# Fitting a nanobody to the helical face of a RelE toxin

The surface this nanobody covers is mostly helix, with a strand along one edge and a mix of oily, polar and charged side chains. It belongs to a RelE family toxin from a type II toxin-antitoxin system in Desulfovibrionaceae.

The target: MAARHWKVRFSNKAAKQAGKLPQHIRDSLLTLATDMELSGPMQPSWRNFSKMRNKRGEYYHCHLNGGKPRYVAVWTVADNTVRIIEVIYAGSHENADYRRLD

The starting nanobody: QVQLQESGGGLVQPGGSLRLSCAASGFTISTYYLRWYRQAPGEEREFVAFISDTGDSINYADSVKGRFTISRDNGKNTLYLQMNSLKPEDTAVYFCVAQTFEVESSWGQGTQVTVSS

The two are predicted to dock like this:
């Protein structure tokens, strides 16, 4: 079972953000992380999943809930050779600046 | 060295019960989010149950809701899954998972549950 899976890590910023999320959103975020470990960065079954591109490369996004406040996760493929995904944002949609990523 | 070891699987008749244990070593589970997953032959791993680090949030897959109970005993450093009213479709290898936001997840090696008459 260790032959082919992704490693998922959280950036320092995303880990701190995750610690401040409501419990049900933290639960969803960890479910997403497990889904990514098992099947990779493409997560079309997650609400509002999209693959986008900016100046720094490709990034991925989905909503963690359907209600308000709206929470989102943003991730990238940090290393495709060793299959590492990094969550770089986990917080409210209102405060997300993933389109600038700086 | 972080390890998770499942136990308690076996052969049981439909309607029976089993209790799975997942013992952690090399770390304390008190700050970890814990899950059970299962995998039937030829199928993908599927979510079964989740318990938060504090124990305040618990979730189940619809297929097991009302029949399975996840719990944790931080003093024994162990995660449990009580499985009642077992059905043939519950036949699978069951895996425990320990997660945080600071380190990569840890998975156990799995324990076989077979529900058959």
């Amino acid at each position: 079972m260790a032959a082919r899976h992704w490693k998922v890590r959280f950036s320092n910023k995303a880990a701190k953000q995750a610690g401040k999320l409501p419990q049900h959103i933290r639960d969803s975020l960890l479910t997403l992380a497990t889904d990514m470990e098992l099947s990779g960065p493409m997560q079309p079954s997650w609400r509002n999943f999209s693959k986008m591109r900016n100046k720094r490369g490709e990034y991925y996004h989905c909503h963690l809930n359907g209600g308000k406040p709206r929470y989102v996760a943003v991730w990238t493929v940090a290393d495709n050779t060793v299959r590492i995904i990094e969550v770089i944002y986990a917080g409210s949609h209102e405060n997300a600046d993933y389109r600038r990523l700086d | 060295q972080v390890q998770l070891q499942e136990s308690g699987g076996g052969l049981v008749q439909p309607g029976g019960s089993l209790r799975l244990s997942c013992a952690a070593s090399g770390f304390t589970i008190s700050t970890y989010y814990l899950r059970w997953y299962r995998q039937a032959p030829g199928e993908e791993r599927e979510f079964v149950a989740f318990i938060s680090d504090t124990g305040d949030s618990i979730n189940y897959a619809d297929s097991v809701k009302g029949r399975f109970t996840i719990s944790r005993d931080n003093g024994k450093n162990t995660l449990y899954l009580q499985m009642n009213s077992l059905k043939p479709e519950d036949t699978a290898v069951y895996f425990c998972v320990a997660q945080t936001f600071e380190v990569e997840s840890s998975w156990g090696q799995g324990t076989q549950v077979t529900v058959s008459s």

Residues are numbered sequentially along each chain, without an antibody numbering scheme. All structures here are modeled, and the effects on binding are estimates that no experiment has tested. Each variant adds one or two swaps to the template, meaning the best design so far.

## The CDR3 flank and the CDR2 edge

The first variant carries S105F, and the predicted outcome is a large loss of affinity. In the starting design, Ser105 of CDR3 hydrogen-bonds to the target's Glu37. Phenylalanine cannot make that bond with its side chain, but the variant has no reliable binding pose, so the cause is uncertain.

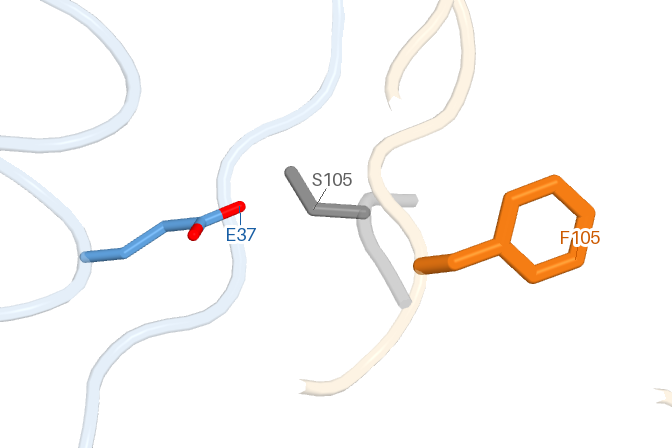
S105F beside the target's Glu37, overlaid on the earlier pose, with the old side chain gray, the new one orange and target residues blue. Dashes in these pictures mark polar contacts in a single prediction; the text follows the consensus of the predictions, so the two can differ.

With F50H and T100S, predicted affinity improves. The binder's Phe50, in CDR2, rests against the target's Asp27. Histidine keeps that contact and adds a hydrogen bond, a sensible match for a carboxylate. In CDR3, Thr100 grazes the target's Phe10 and Leu30, while serine grazes only Phe10. The new bond is a plausible explanation, though the swaps are not tested separately. Both enter the template.

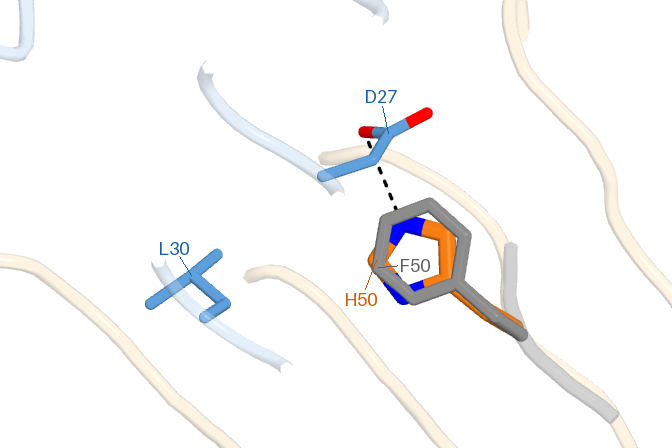
F50H with the target's Asp27 and Leu30.

With S100N and E104L, the modeled complex seems much more loosely bound. Asn100 has no steady contact with the toxin. The binder's Leu104 spreads over the target's Lys7, Val8 and Arg9, where glutamate touched only Lys7, but it brings no negative charge to this basic strand. The binder's Gln99 also loses its hydrogen bond to the backbone of the target's Leu30.

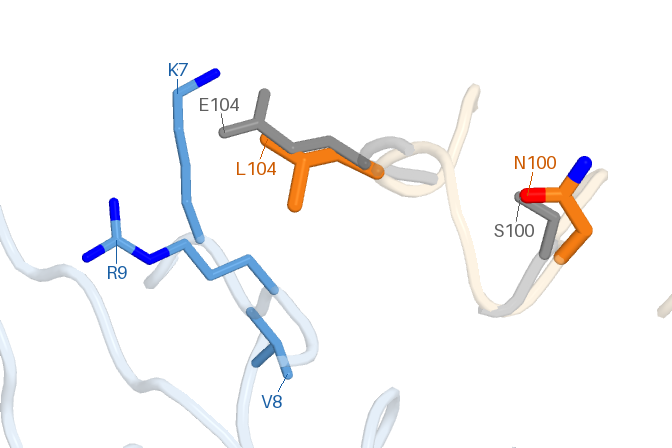
E104L and S100N with the target's Lys7, Val8 and Arg9.

Given S52G and N59G, the binder is predicted to grip the target about the same, and the template stays. In this template both CDR2 residues merely brush the target's Asp27, with Ser52 also near Gln23. The glycines make no steady contact, suggesting that these side chains contribute little here.

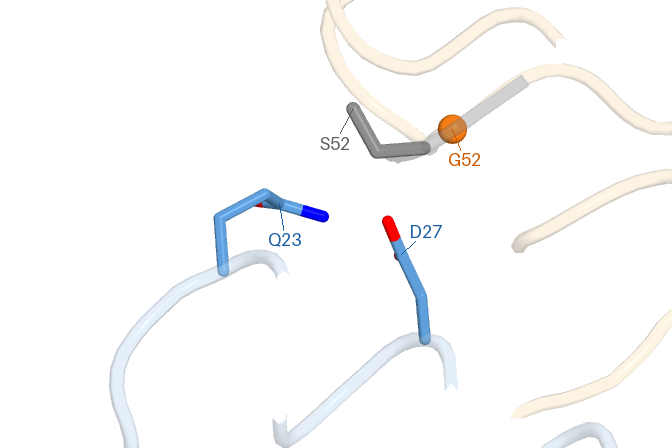
S52G with the target's Gln23 and Asp27.

## Around the target's Arg26, Asp27 and Leu30

Y33F with F101W brings a large predicted loss of affinity. The binder's Tyr33, in CDR1, hydrogen-bonds to the target's Arg26 and leans on Leu30. Its Phe101 nestles among the target's Phe10, Ala15, Ala18, Arg26, Leu29 and Leu30. The swaps remove a hydroxyl and enlarge a well-surrounded ring. Either could hurt, and no dependable pose emerges to tell them apart.

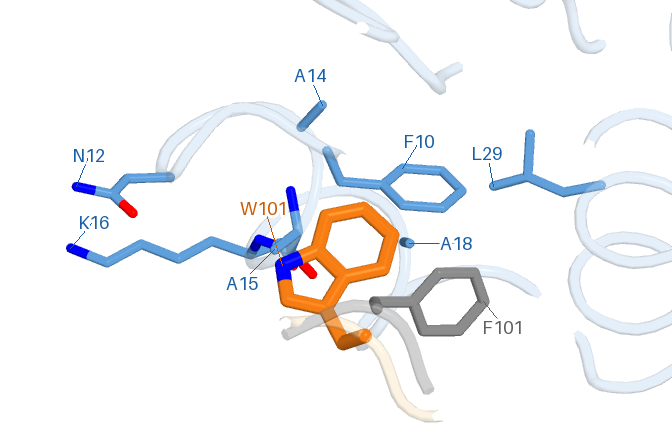
F101W, overlaid on the earlier pose, among target residues including Phe10, Ala15, Ala18 and Leu29.

With S52Y alone, predicted affinity worsens. Tyrosine reaches much further than serine, lying against the target's Gln23, Asp27 and Leu30 and hydrogen-bonding to Asp27. The binder's Ser57 gains a bond to Gln23 too. However, its Tyr33 loses the bond to Arg26, and its Arg35 loses both a bond to the Asp27 backbone and its packing against Thr31. The ring appears to win contacts at its neighbors' expense.

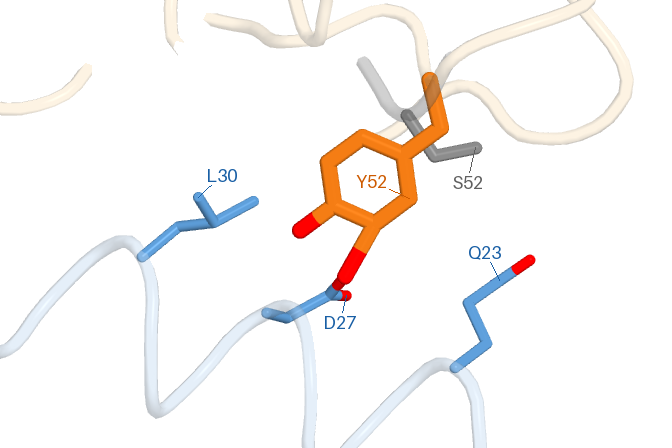
S52Y with the target's Gln23, Asp27 and Leu30.

R35K and D53S make the modeled complex look far looser. The binder's Arg35 hydrogen-bonds to the target's Thr31 and the backbone of Asp27 while lying against Leu30, whereas its Asp53 only skims Gln23. Lysine keeps the charge but lacks arginine's broad, branched tip of hydrogen-bond donors. That makes it the likelier cause, although the variant cannot be placed with confidence.

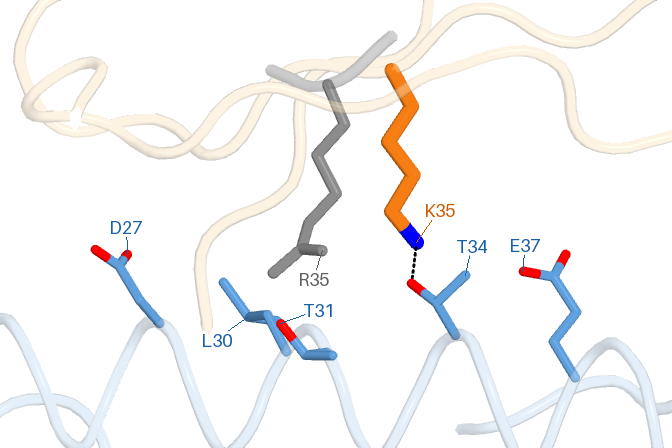
R35K with the target's Asp27, Leu30, Thr31, Thr34 and Glu37.

With S52N and S105A, the binder is expected to grip less well. Its Asn52 meets the target's Gln23 and forms a hydrogen bond there. Its Ala105 gives up serine's bond to the target's Glu37, and bonds through its backbone to Arg4 instead. The trade appears unfavorable, though either swap could be responsible.

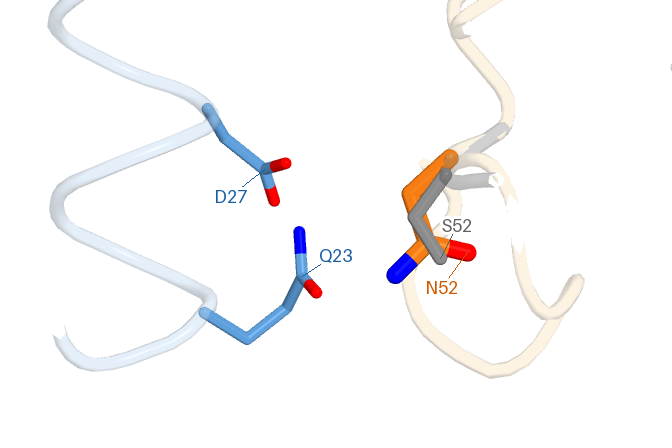
S52N with the target's Gln23 and Asp27.

For N59Q and F101L, the prediction is a steep drop in affinity, with no trustworthy pose. The binder's Asn59 has only a glancing contact with the target's Asp27, so suspicion falls on position 101. Leucine is hydrophobic too, but may not fill the space between the target's Phe10 and the helices as a flat ring does.

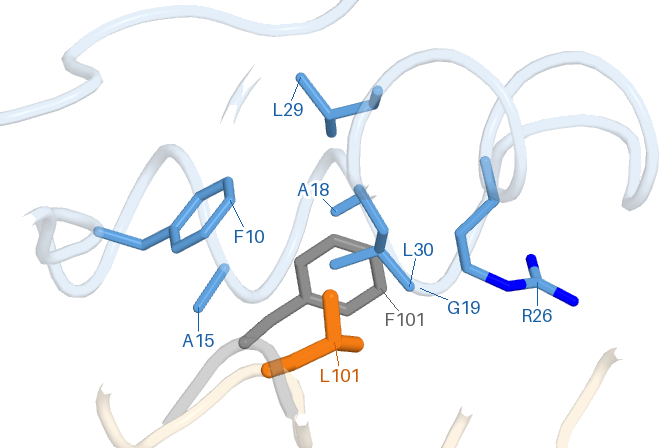
F101L among target residues including Phe10, Ala18, Arg26, Leu29 and Leu30.

After Y33L and Q99A, predicted affinity is much worse. The binder's Leu33 touches the target's Asp27 and Leu30 but cannot bond to Arg26. In CDR3, Ala99 still touches Leu30, without glutamine's bonds to that residue's backbone and to Thr34. The binder's Arg35 also lets go of the Asp27 backbone, so polar links are lost all along the helix.

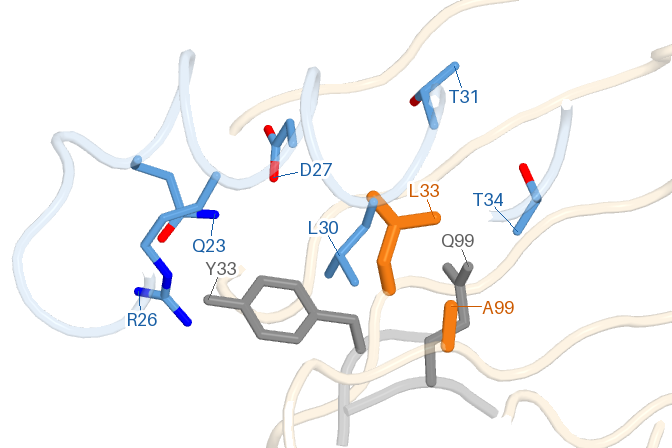
Y33L and Q99A with target residues including Arg26, Asp27, Leu30 and Thr34.

With Y33F and S105H, the complex seems more loosely bound in the model. The binder's His105 preserves the hydrogen bond to the target's Glu37 and adds some packing. Its Phe33 lies against the target's Arg26 and Leu30, but has no hydroxyl to bond with the arginine. That missing bond is the most visible cost, though the pairing leaves it unproven.

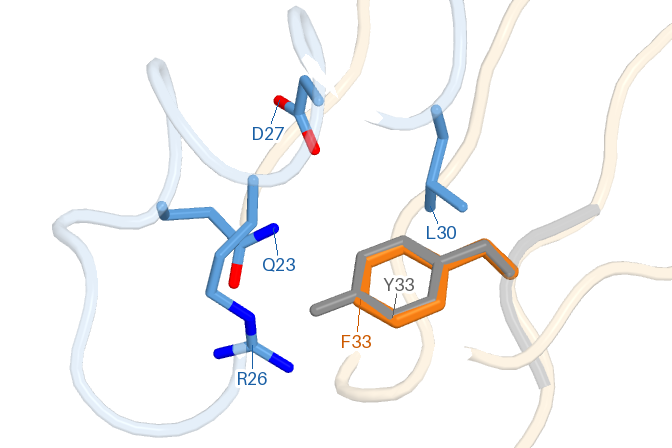
Y33F with the target's Gln23, Arg26, Asp27 and Leu30.

## CDR3 and its neighbors along the helix

With Q99L and V103Y, the binder is predicted to grip the target better. Leu99 gives up glutamine's bonds to the target's Thr34 and the Leu30 backbone, yet stays against Leu30. Position 103 makes no steady target contact as either valine or tyrosine. A leucine-to-leucine contact may suit this spot, or tyrosine may influence the loop's shape, but the contacts do not settle it. Both swaps are carried forward.

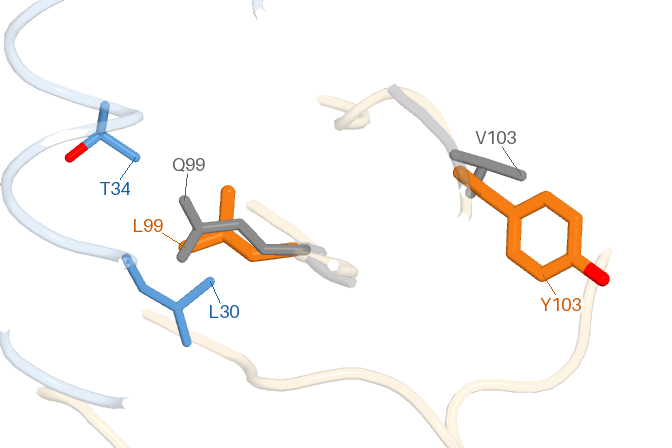
Q99L and V103Y with the target's Leu30 and Thr34.

S57F with L99V gives a large predicted loss of affinity. In CDR2, Phe57 covers the target's Gln23 and Asp27 but forfeits serine's hydrogen bond to Asp27. The shorter Val99 still reaches the target's Leu30, while the binder's Arg35 loses its hold on Leu30 and the Asp27 backbone. Once again, a setback coincides with a disturbed Arg35.

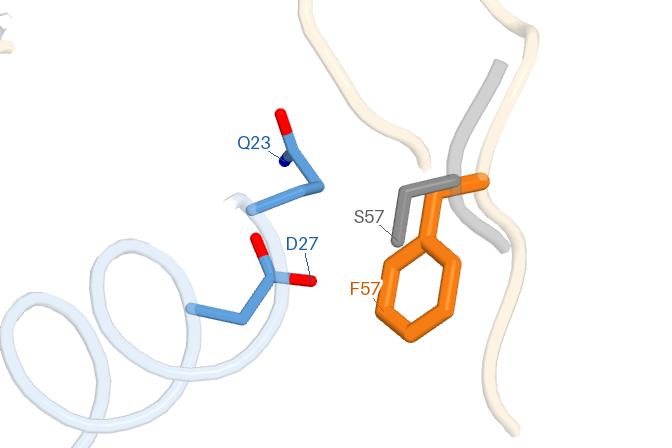
S57F with the target's Gln23 and Asp27.

With S52T and E104M, computed affinity worsens sharply. The binder's Thr52 settles against the target's Gln23, while its Ser57 loses both its contact there and its bond to Asp27. Met104 has no steady partner, where glutamate lightly touched the target's Arg4 and Lys7. Crowding in CDR2 and the lost negative charge could each contribute.

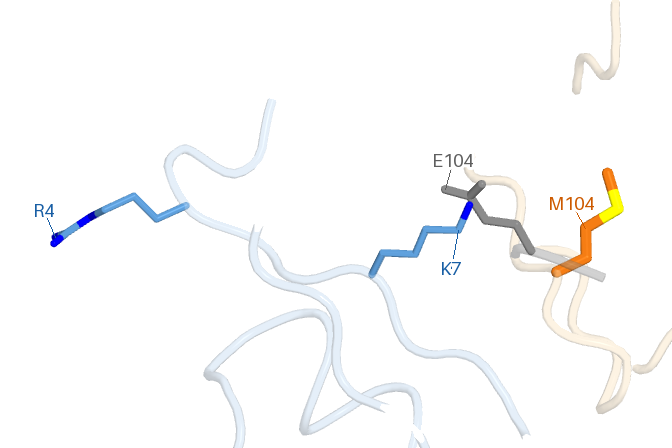
E104M with the target's Arg4 and Lys7.

Y33H and S105D leave the modeled complex seeming far less tightly bound, without a reliable pose. At the binder's position 33, histidine is shorter than tyrosine and may not reach the target's Arg26. Its Ser105 now bonds to the target's Arg4 and Glu37, and an aspartate there might be repelled by the glutamate.

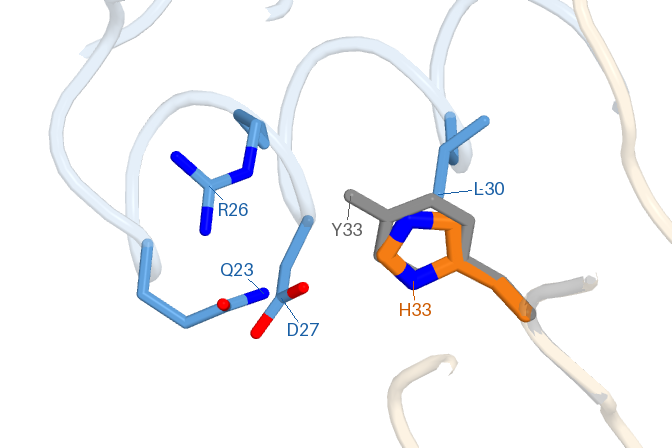
Y33H, overlaid on the earlier pose, with the target's Gln23, Arg26, Asp27 and Leu30.

When S100N and E104L are tried on this newer template, the predicted grip is again much weaker. Neither new side chain keeps a steady contact, so the binder loses its light touches on the target's Phe10, Arg4 and Lys7. Those seem too slight to explain the drop, and charge or loop shape may matter more.

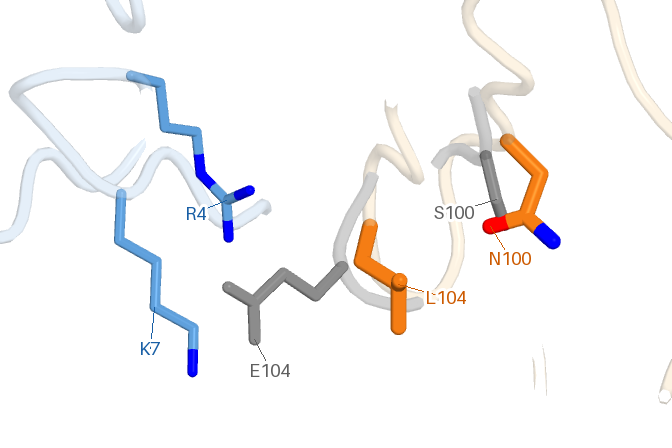
E104L and S100N with the target's Arg4 and Lys7.

For Y33P and R35P, the predicted outcome is a heavy loss of affinity, and no credible pose is found. These swaps strip away the binder's CDR1 bonds to the target's Arg26, Asp27 and Thr31. Proline also restricts the backbone and lacks an amide hydrogen, so the nanobody's own fold may suffer.

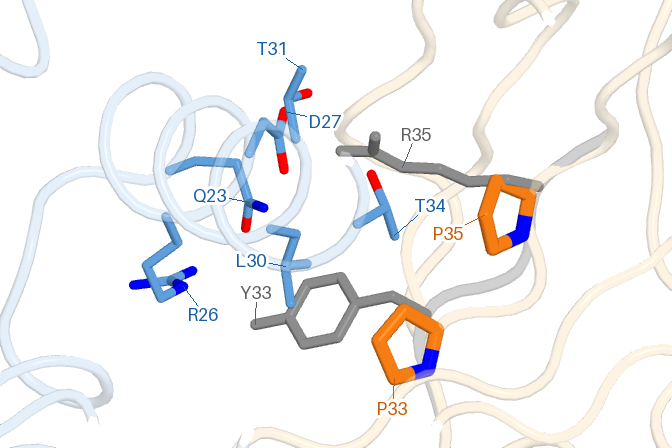
Y33P and R35P, overlaid on the earlier pose, with target residues including Arg26, Asp27, Leu30 and Thr31.

## The patch between the target's Phe10 and Glu37

With S105F on the current template, predicted affinity improves. Serine's bonds to the target's Arg4 and Glu37 give way to a ring lying against Phe10, Ala33, Thr34 and Glu37, and the binder's Trp107 gains contact with the target's Leu38. Covering this partly hydrophobic patch probably outweighs the lost bonds, and the swap joins the template.

The same swap fared very poorly in the starting design. The binder has since changed at positions 50, 99, 100 and 103. Leu99 may make a more accommodating neighbor than glutamine, but no variant isolates that effect.

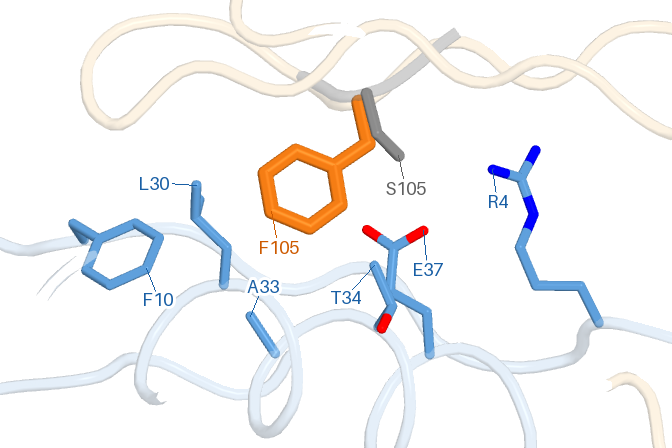
S105F with target residues including Phe10, Ala33, Thr34 and Glu37.

With F105Y, the modeled complex seems much more loosely bound. Tyrosine retains contact with the target's Ala33 and Glu37 but loses Phe10 and Thr34. The binder's Tyr37 also loses a hydrogen bond to Thr34, and its Leu99 no longer touches that residue. The added hydroxyl apparently fits poorly enough to shift the ring and unsettle its neighbors.

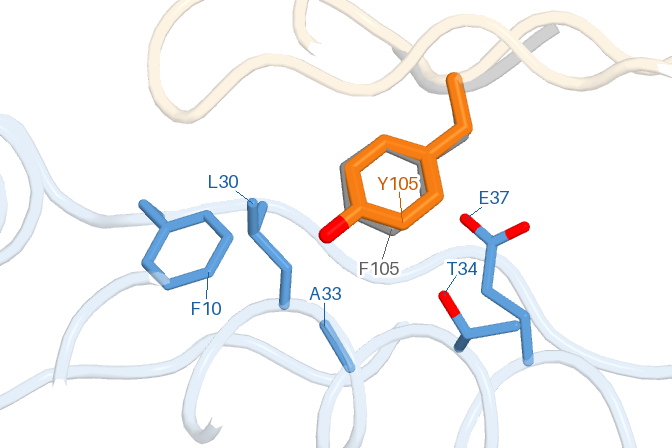
F105Y with the target's Phe10, Leu30, Ala33, Thr34 and Glu37.

## What this surface wants

The best design overall carries F50H, Q99L, T100S, V103Y and S105F. It has a confidently modeled interface and is predicted to bind far better than the starting nanobody.

Its sequence: QVQLQESGGGLVQPGGSLRLSCAASGFTISTYYLRWYRQAPGEEREFVAHISDTGDSINYADSVKGRFTISRDNGKNTLYLQMNSLKPEDTAVYFCVALSFEYEFSWGQGTQVTVSS

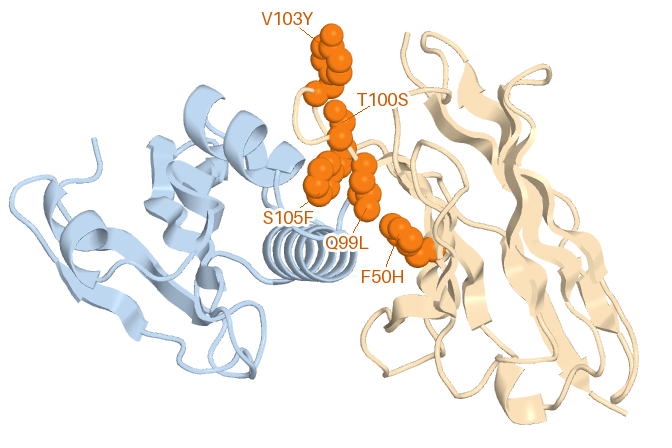
The final complex, with the target pale blue, the binder pale orange and side chains that differ from the start as orange spheres.

The predictions favor a hydrophobic CDR3. The binder's Phe101 sits among the target's Phe10 and nearby helical residues, Leu99 lies over Leu30 and Thr34, and Phe105 spans from Phe10 to Glu37, a benefit seen only with the other retained swaps in place. In the framework, Tyr37, Arg45 and Trp107 extend the interface across the target's Thr34, Glu37 and Leu38.

Around that core, the models favor specific polar partners: the binder's Tyr33 for the target's Arg26, Arg35 for Thr31 and the Asp27 backbone, His50 for the Asp27 side chain, and a small, polar Ser57 near Gln23. An acidic residue seems worth keeping at 104, where glutamate forms a salt bridge with the target's Lys7 in the final design.

Every variant that replaces the binder's Tyr33, Arg35, Phe101 or Glu104 is predicted to bind worse, though each carries a second swap. The predictions also argue against enlarging position 52, putting a bulky ring at 57, or adding a hydroxyl to Phe105. On this surface, new contacts seem of little use when they cost the binder its existing hold on the helix.